Substitutions in a minibinder against a Longimonas pyrophosphokinase

The starting design was a 94-residue minibinder that laid two helices against 2-amino-4-hydroxy-6-hydroxymethyldihydropteridine pyrophosphokinase from Longimonas. All structures and outcomes here were computed, and none was confirmed by experiment.

Target sequence: MPPPAAWTDAYLGVGANLGDRRAQIDQALVQLDAQAGVSVERVSSAYESEAHRRAGQEAVPAFINGVVHIRTALSAHALLRATQALEEQAGRSASAPRWAPRPLDIDLLMVGTETARTERLTLPHPRVHERRFVLMPWAELAPNLWVPDPFDATVQNLLQTCSDTHALHRRSGPLARSLFPT

Starting design: MEELTAEEARKNRRFNMRLYEKLYREYYNKLYEKGLFSPETKKILDDSAKELKKEFRKEKLRTEEERERYEKRIVKEFEEELWSKVEKLLEKLR

Modelled complex:
């Protein structure tokens, strides 16, 4: 295994829509920061989607979403494995079946300026341009960050051109309070 | 005794994370350069790094002088502990 070239910046999308949503995100961020080779640098505000009904009687649950800026010495694939392990731990509330829905999602948005298109990993995240719930908190942290091929635009530009019009509400109170004590 | 202000806490965290980055990178590379890099020695590094982060949470540093003294102590302790564990592993494999 080659040595790490350098610590690099990476951005992760986080979301939860089951249980105590904020607590699940906060716990995941504490565990992420505890990983060897990872440091949580900054975290966006929490953004909440409005619950709404789709056609018929199906209700769309409200999500809490945010974006996390980390420094990492992990490769993109090692980081993916680490975040997948965190998702499994969050969904593994005491004896939960493998097939049960997971209460936490962590998506890799960018790892440095790496582009990747493998079976298991696409970087930058392939759907980021369609997701206002990612772009809004991401633009809070890094509006001028250049997102490489295939987007070739700043995060702010992606937000401005995003066709997703779902309402989002920025919530008071910081995510990851236990990482940033006052 | 007295709690850190929000500004002091943020500065302290930034300092600690930069020290962590420096130490992790330095000793990762030293293991590689010395021909000692393996799953076992990487685990030793990773475990030591996780313990280091726990120690960061115990310190309330307010001045640059305090940070400099703390850094010198932490670097020395980290290095001594890491190489002690690596040496024990190597003796076991002998």
């Amino acid at each position: 295994m080659p040595p790490p070239a350098a610590w690099t910046d990476a951005y992760l999308g986080v979301g939860a829509n089951l249980g105590d949503r904020r607590a699940q995100i906060d716990q995941a961020l504490v565990q992420l920061d505890a990983q060897a080779g990872v440091s949580v640098e900054r975290v966006s505000s929490a953004y909440e989607s409005e619950a709404h009904r789709r056609a018929g009687q199906e209700a769309v649950p409200a999500f809490i979403n945010g974006v996390v800026h980390i420094r990492t010495a992990l490769s993109a694939h090692a980081l993916l494995r680490a975040t997948q392990a965190l998702e499994e731990q969050a969904g593994r509330s005491a004896s939960a079946p493998r097939w049960a829905p997971r209460p936490l999602d962590i998506d890799l948005l960018m790892v440095g300026t790496e582009t990747a298109r493998t079976e298991r990993l696409t970087l930058p995240h392939p759907r980021v341009h369609e997701r206002r719930f990612v772009l809004m908190p991401w633009a809070e942290l890094a509006p001028n960050l250049w997102v490489p091929d295939p987007f070739d635009a700043t995060v702010q530009n992606l937000l401005q051109t995003c066709s997703d019009t779902h309402a989002l509400h920025r919530r008071s109170g910081p995510l990851a309070r236990s990482l940033f004590p006052t | 005794m007295e709690e850190l202000t929000a500004e002091e806490a943020r500065k302290n965290r930034r300092f600690n994370m930069r020290l962590y980055e420096k130490l992790y990178r330095e000793y990762y590379n030293k293991l590689y350069e010395k021909g000692l890099f393996s799953p076992e020695t990487k685990k030793i590094l990773d475990d030591s790094a996780k313990e280091l982060k726990k120690e960061f949470r115990k310190e309330k540093l307010r001045t640059e002088e305090e940070r400099e003294r703390y850094e010198k102590r932490i670097v020395k302790e980290f290095e001594e502990e890491l190489w002690s564990k690596v040496e024990k592993l190597l003796e076991k494999l002998r």

The binder's first helix ran from the target's C-terminal loop, across the strand carrying S39 to E41, to W7 and the proline-rich N-terminus. Its second helix sat beside target residues D33 to V38. Each mutant was made from the incumbent, the best design so far, and compared with it.

The first mutant combined Y28L and Y32V. Binder Y28 had rested on target P4, while Y32 grazed target M1 and P3. The model said the pair greatly weakened the interface, and it was dropped. No reliable pose emerged. Aromatic rings stack well on prolines, which may explain the loss, though neither substitution was tested alone.

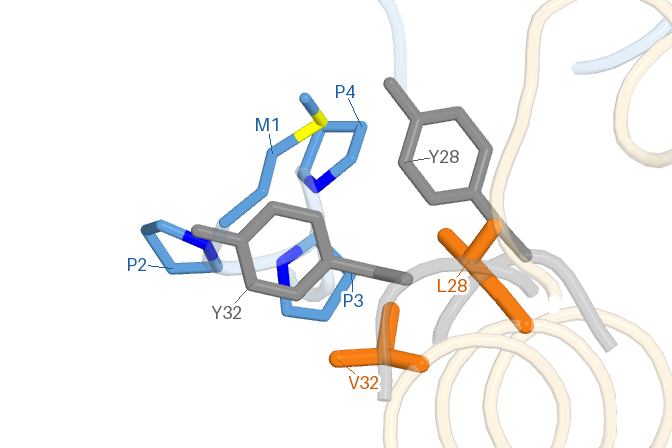
Y28L and Y32V beside target M1 to P4, with old side chains gray, new ones orange and target residues blue. Each close-up shows one of several predicted models, with close polar atoms joined by dashes; some don't hold up in repeat predictions, and the text doesn't count them.

Next came E21R with Y24F. Binder E21 had a salt bridge to target R71 and a backbone hydrogen bond to target W7, while Y24 lay against target W7, G37 and A73. Predicted binding remained comparable, and the incumbent stayed. The pose changed, however: binder R21 paired with target D149 and D152, and F24 had no lasting contact. The tie therefore said little about whether the original pose tolerated either change.

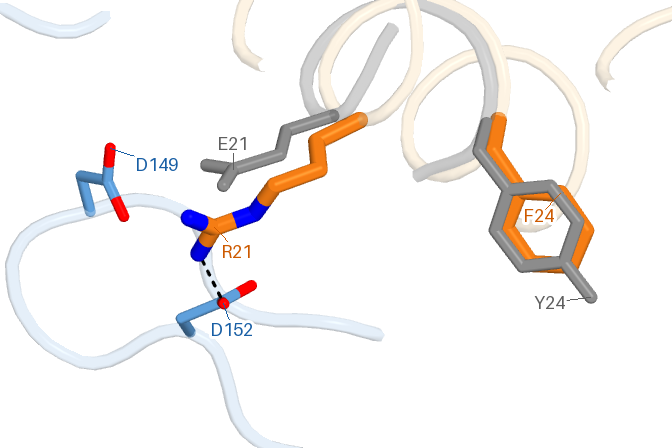
E21R and Y24F with target D149 and D152, the two binders overlaid.

R13I was paired with Y28H. Binder R13 had formed a salt bridge with target D33, hydrogen bonded to the backbone of V40 and L179, and leaned on L179 and F180; binder Y28 had covered target P4. With these swapped in, the design ended up a far weaker predicted binder and was discarded. It could not be placed confidently. Isoleucine offers none of arginine's polar contacts, a plausible cause, although Y28H may have contributed.

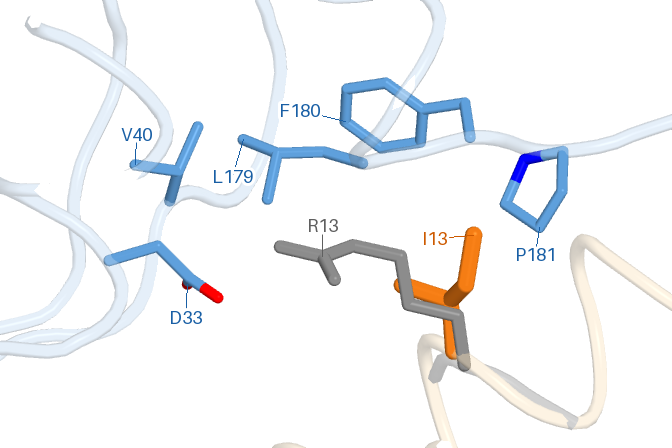
R13I overlaid on the incumbent's pose, near target D33, V40, L179 and F180.

E21F replaced just the glutamate that met target W7 and R71. Following it, the modelled complex was far less stable, so the incumbent held. The pose was uncertain, but a ring presumably could not make up for the lost charge pairing with R71.

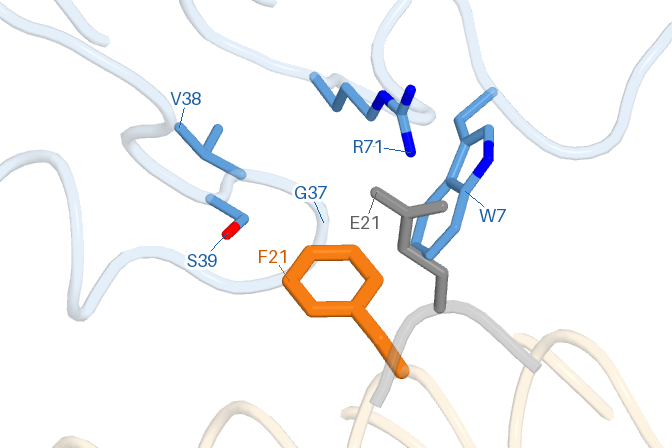
E21F beside target W7, S39 and R71.

A6V enlarged an alanine early in the first helix that had only brushed target T182. Carrying it, the binder was predicted to bind like the incumbent, which stayed. The valine found no steady partner, while binder E3 reached target T182 and binder F37 reached target P2, apparently without net benefit.

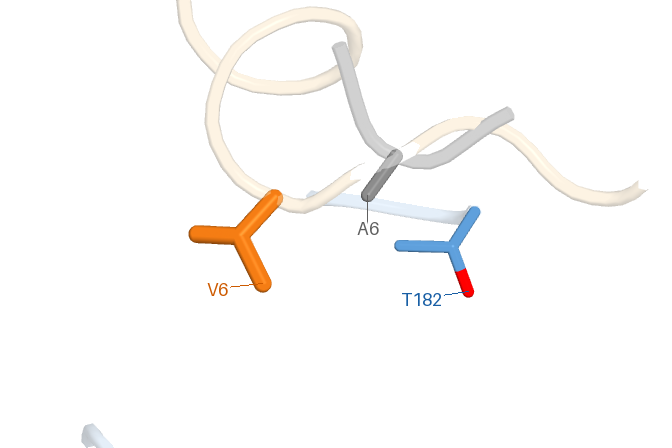
A6V beside target T182.

R13A and R18H changed two first-helix arginines, which had formed salt bridges with target D33 and E41 respectively. For this pair, computed binding was much lower, and it was rejected. There was no dependable pose. Leaving both target acids without these partners was a likely cause, with each substitution's share unknown.

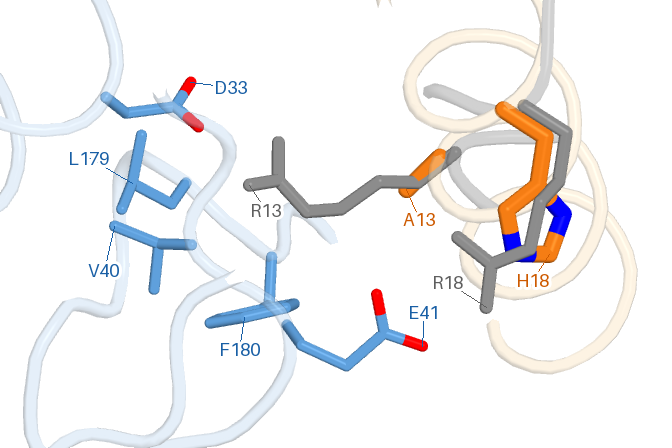
R13A and R18H overlaid on the incumbent's pose, near target D33, V40, E41 and F180.

A9R came with Y28P. Binder A9 had skimmed target P181, and Y28 had sat on target P4. The model said these weakened the interface, and neither was kept. Placement was unreliable. Proline may have distorted the first helix as well as removing the ring, or arginine may have crowded the target's C-terminal loop.

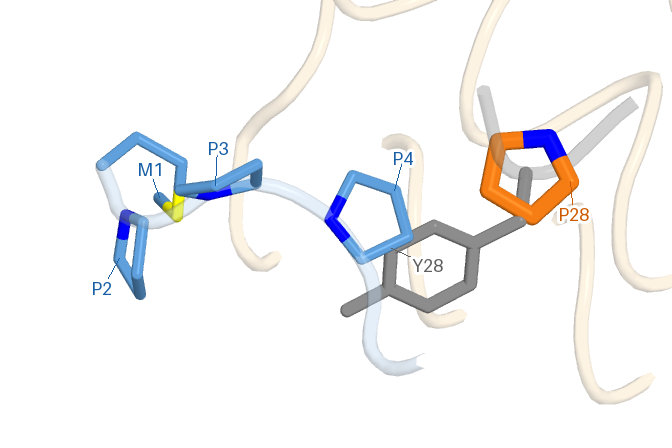
Y28P beside target M1 to P4.

E21M and K50L altered the partner of target W7 and R71, plus a second-helix lysine lightly touching target A34 and A36. Predicted binding deteriorated, leaving the incumbent in place. No trustworthy contacts could be read. As with phenylalanine, a neutral side chain at binder position 21 gave up the salt bridge, a possible explanation confounded here by K50L.

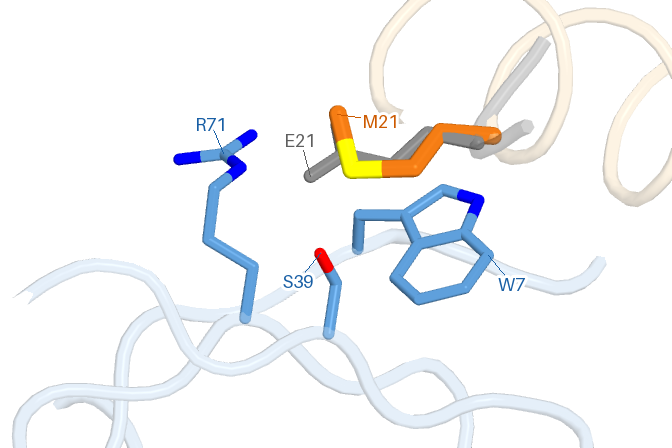
E21M beside target W7, S39 and R71.

R25K and K50R exchanged one positive residue for another in each helix. Binder R25 had lain against target W7, and K50 at the edge of target A34 and A36. With both swapped in, the design ended up a stronger predicted binder and became the incumbent. The new side chains kept the same contacts. Elsewhere, binder Y28 gained a hydrogen bond to the target's P3 backbone, and binder Y32 and F37 settled on target P4 and P2, while binder R13 lost its hydrogen bond to target L179. Closer seating on the target's N-terminus may have accounted for the gain, which could not be assigned to either substitution.

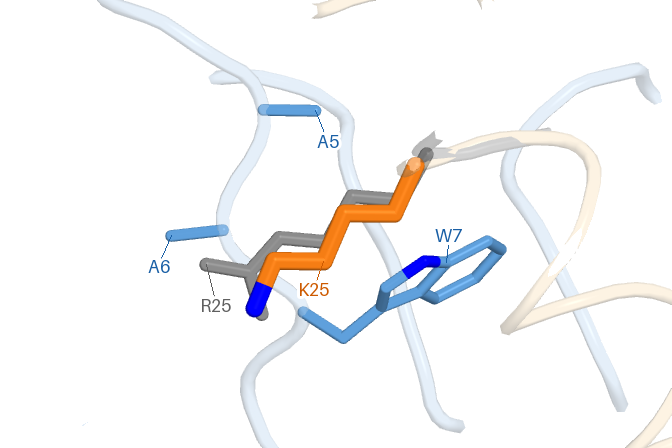
R25K beside target A5, A6 and W7.

R50K and K53L followed in the second helix. Binder R50 had grazed target A34 and A36, while K53 had hydrogen bonded to the target backbone at D33, Q35 and V38. After these changes, the predicted complex was far less stable, and the mutant was dropped. No convincing pose remained. Since earlier designs had docked with lysine at position 50, suspicion fell on K53L: leucine's side chain cannot donate hydrogen bonds to the carbonyls exposed where a target helix ends.

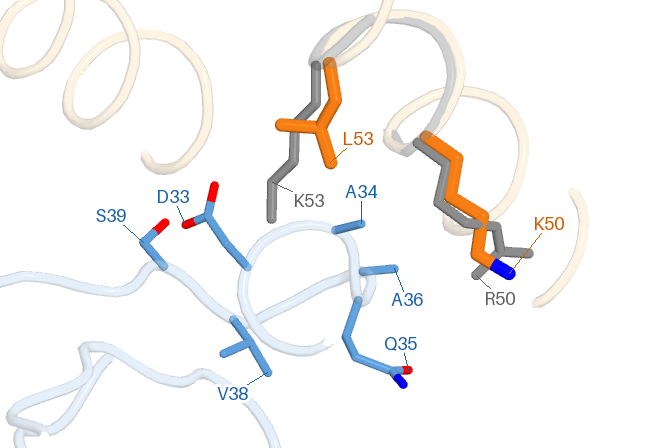
K53L and R50K overlaid on the incumbent's pose, near target D33 to A36 and V38.

Y20H was combined with K42L. Binder Y20 had touched target W7 and hydrogen bonded to the G37 backbone; binder K42, in the second helix, had no steady contact. Carrying both, the binder was predicted to bind better than the incumbent and replaced it. H20 kept the tyrosine's contacts and, along with binder Y24, gained packing against target A36. The smaller ring perhaps fitted this loop more closely. L42 still lacked a target partner, though an indirect contribution remained possible.

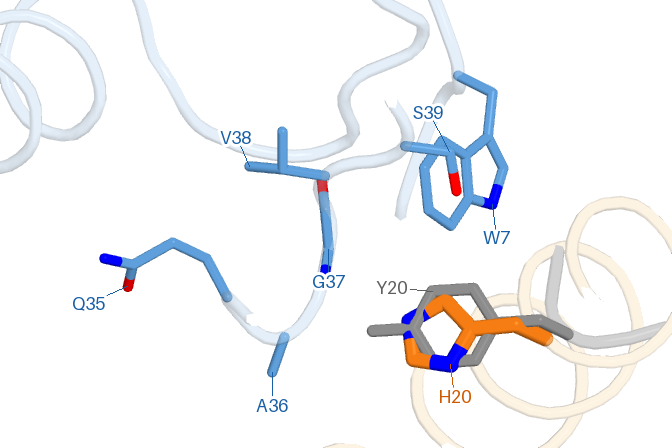
Y20H beside target W7 and Q35 to S39.

Y24L replaced the first-helix ring nestled among target W7, A36, G37 and A73. For this mutant, predicted binding was much lower, and tyrosine stayed. The model could not settle on a pose. Leucine is hydrophobic too, so the site probably needed the reach and flat face of a ring.

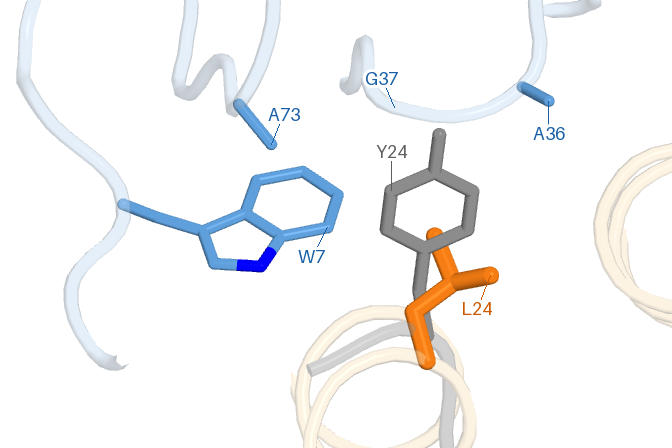
Y24L among target W7, A36, G37 and A73.

M17N changed a first-helix methionine lying on target S39 and E41. The model said it strengthened the interface, making this mutant the incumbent. N17 retained that packing and added hydrogen bonds to target E41 and the V40 backbone. An amide likely suited this polar stretch of strand better than a greasy side chain. Binder A9 also closed on target P181 and binder R13 regained its bond to target L179, while binder E21 lost its hydrogen bond to target W7 and its packing on R71 but moved clear of the like-charged E41.

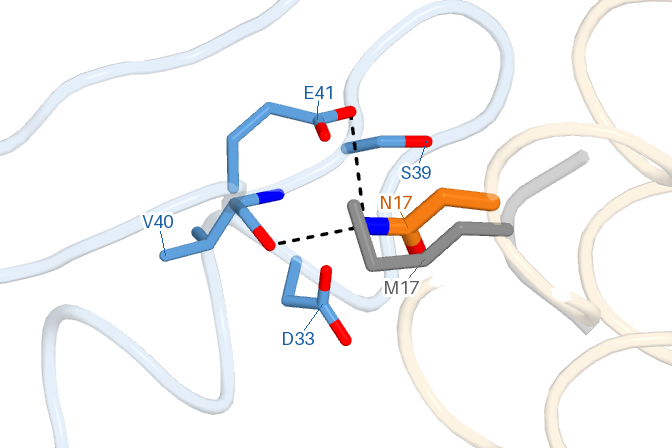
M17N beside target D33 and S39 to E41.

A6V was then tried with E59Q. Binder A6 by now sat against target T182, while E59 lay in a binder loop without steady target contact. Computed binding deteriorated, and the pair was rejected. V6 only brushed T182, and Q59 found no partner. Binder L4, A9 and R10 made new contacts with the target's C-terminal loop, but binder A9, N17 and H20 lost their packing on target P181, E41 and A36 respectively, suggesting that the helix had shifted.

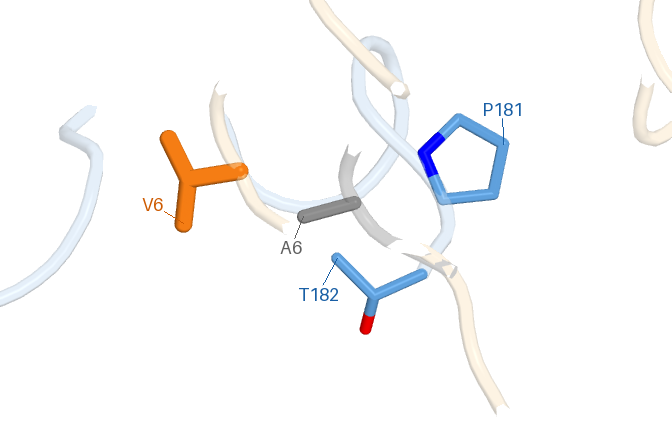
A6V, from the mutant with E59Q, beside target P181 and T182.

Another mutant carried only A6V, at the same alanine resting on target T182. With valine swapped in, the design ended up a weaker predicted binder, so alanine stayed. The same packing losses appeared without E59Q. A substitution that had been neutral in the starting design was now costly, probably because this end of the helix sat closer to the target.

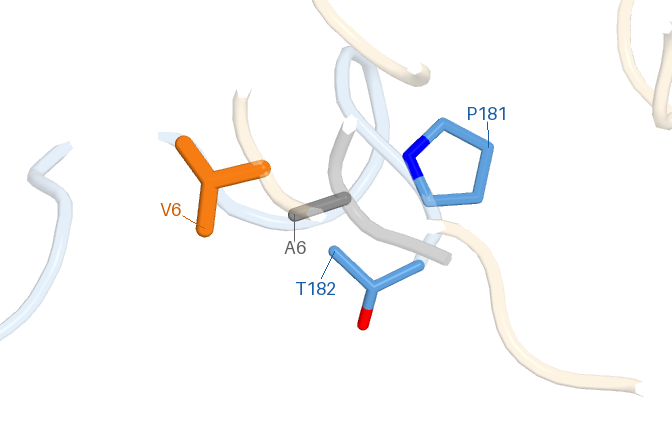
A6V alone beside target P181 and T182.

D46E lengthened a second-helix acid that rested on target A36. Following it, the modelled complex was about equally stable, and the incumbent was retained. E46 kept that contact, while binder Y24 and R50 picked up target A5 and Q35. Simple packing on an alanine seemingly accommodated either length.

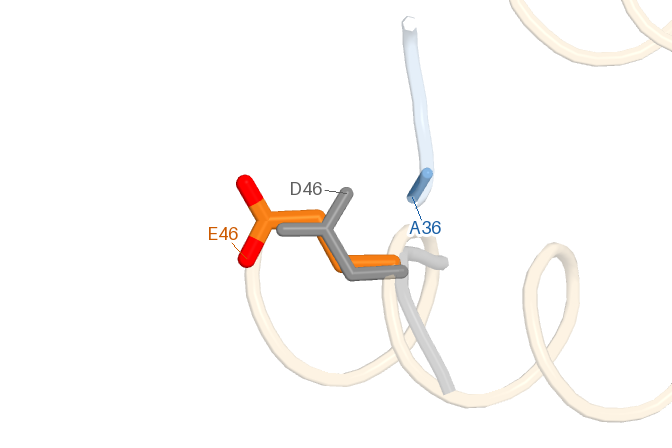
D46E beside target A36.

The best design overall carried M17N, Y20H, R25K, K42L and K50R. It had a confidently modelled interface and was predicted to bind far better than the start.

Final design: MEELTAEEARKNRRFNNRLHEKLYKEYYNKLYEKGLFSPETLKILDDSARELKKEFRKEKLRTEEERERYEKRIVKEFEEELWSKVEKLLEKLR

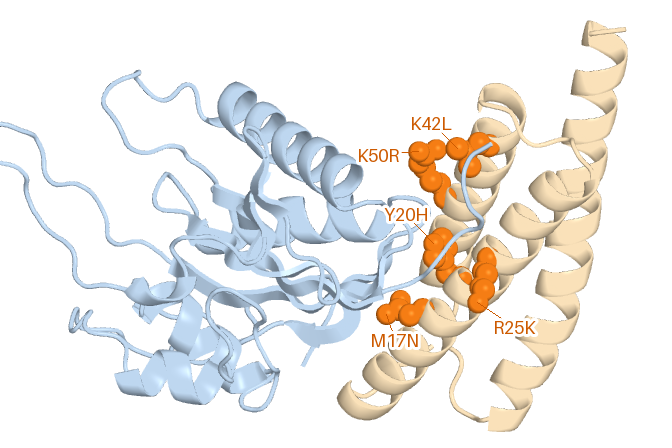
The whole final complex, with the target pale blue, the binder pale orange and side chains that differ from the start as orange spheres.

Against this target, the predictions favored polar side chains that could reach exposed backbone and charges. The clearest case was asparagine at binder position 17, facing target V40 and E41. Paired substitutions also pointed to binder R13 at target D33, K53 at the backbone of target D33, Q35 and V38, and less certainly R18 at target E41. In this pose, binder position 21 did best as an acid facing target R71.

They also favored rings around target W7 and the N-terminal prolines: tyrosine at binder position 24 and, on evidence from pairs, histidine at 20 and tyrosine at 28. Position 46 accepted either acid, and K25 with R50 helped as a pair. The changes to avoid were hydrophobic replacements at binder positions 13, 21 and 53, leucine at 24, removal of the tyrosine at 28, and valine at 6 once that alanine sat against target T182.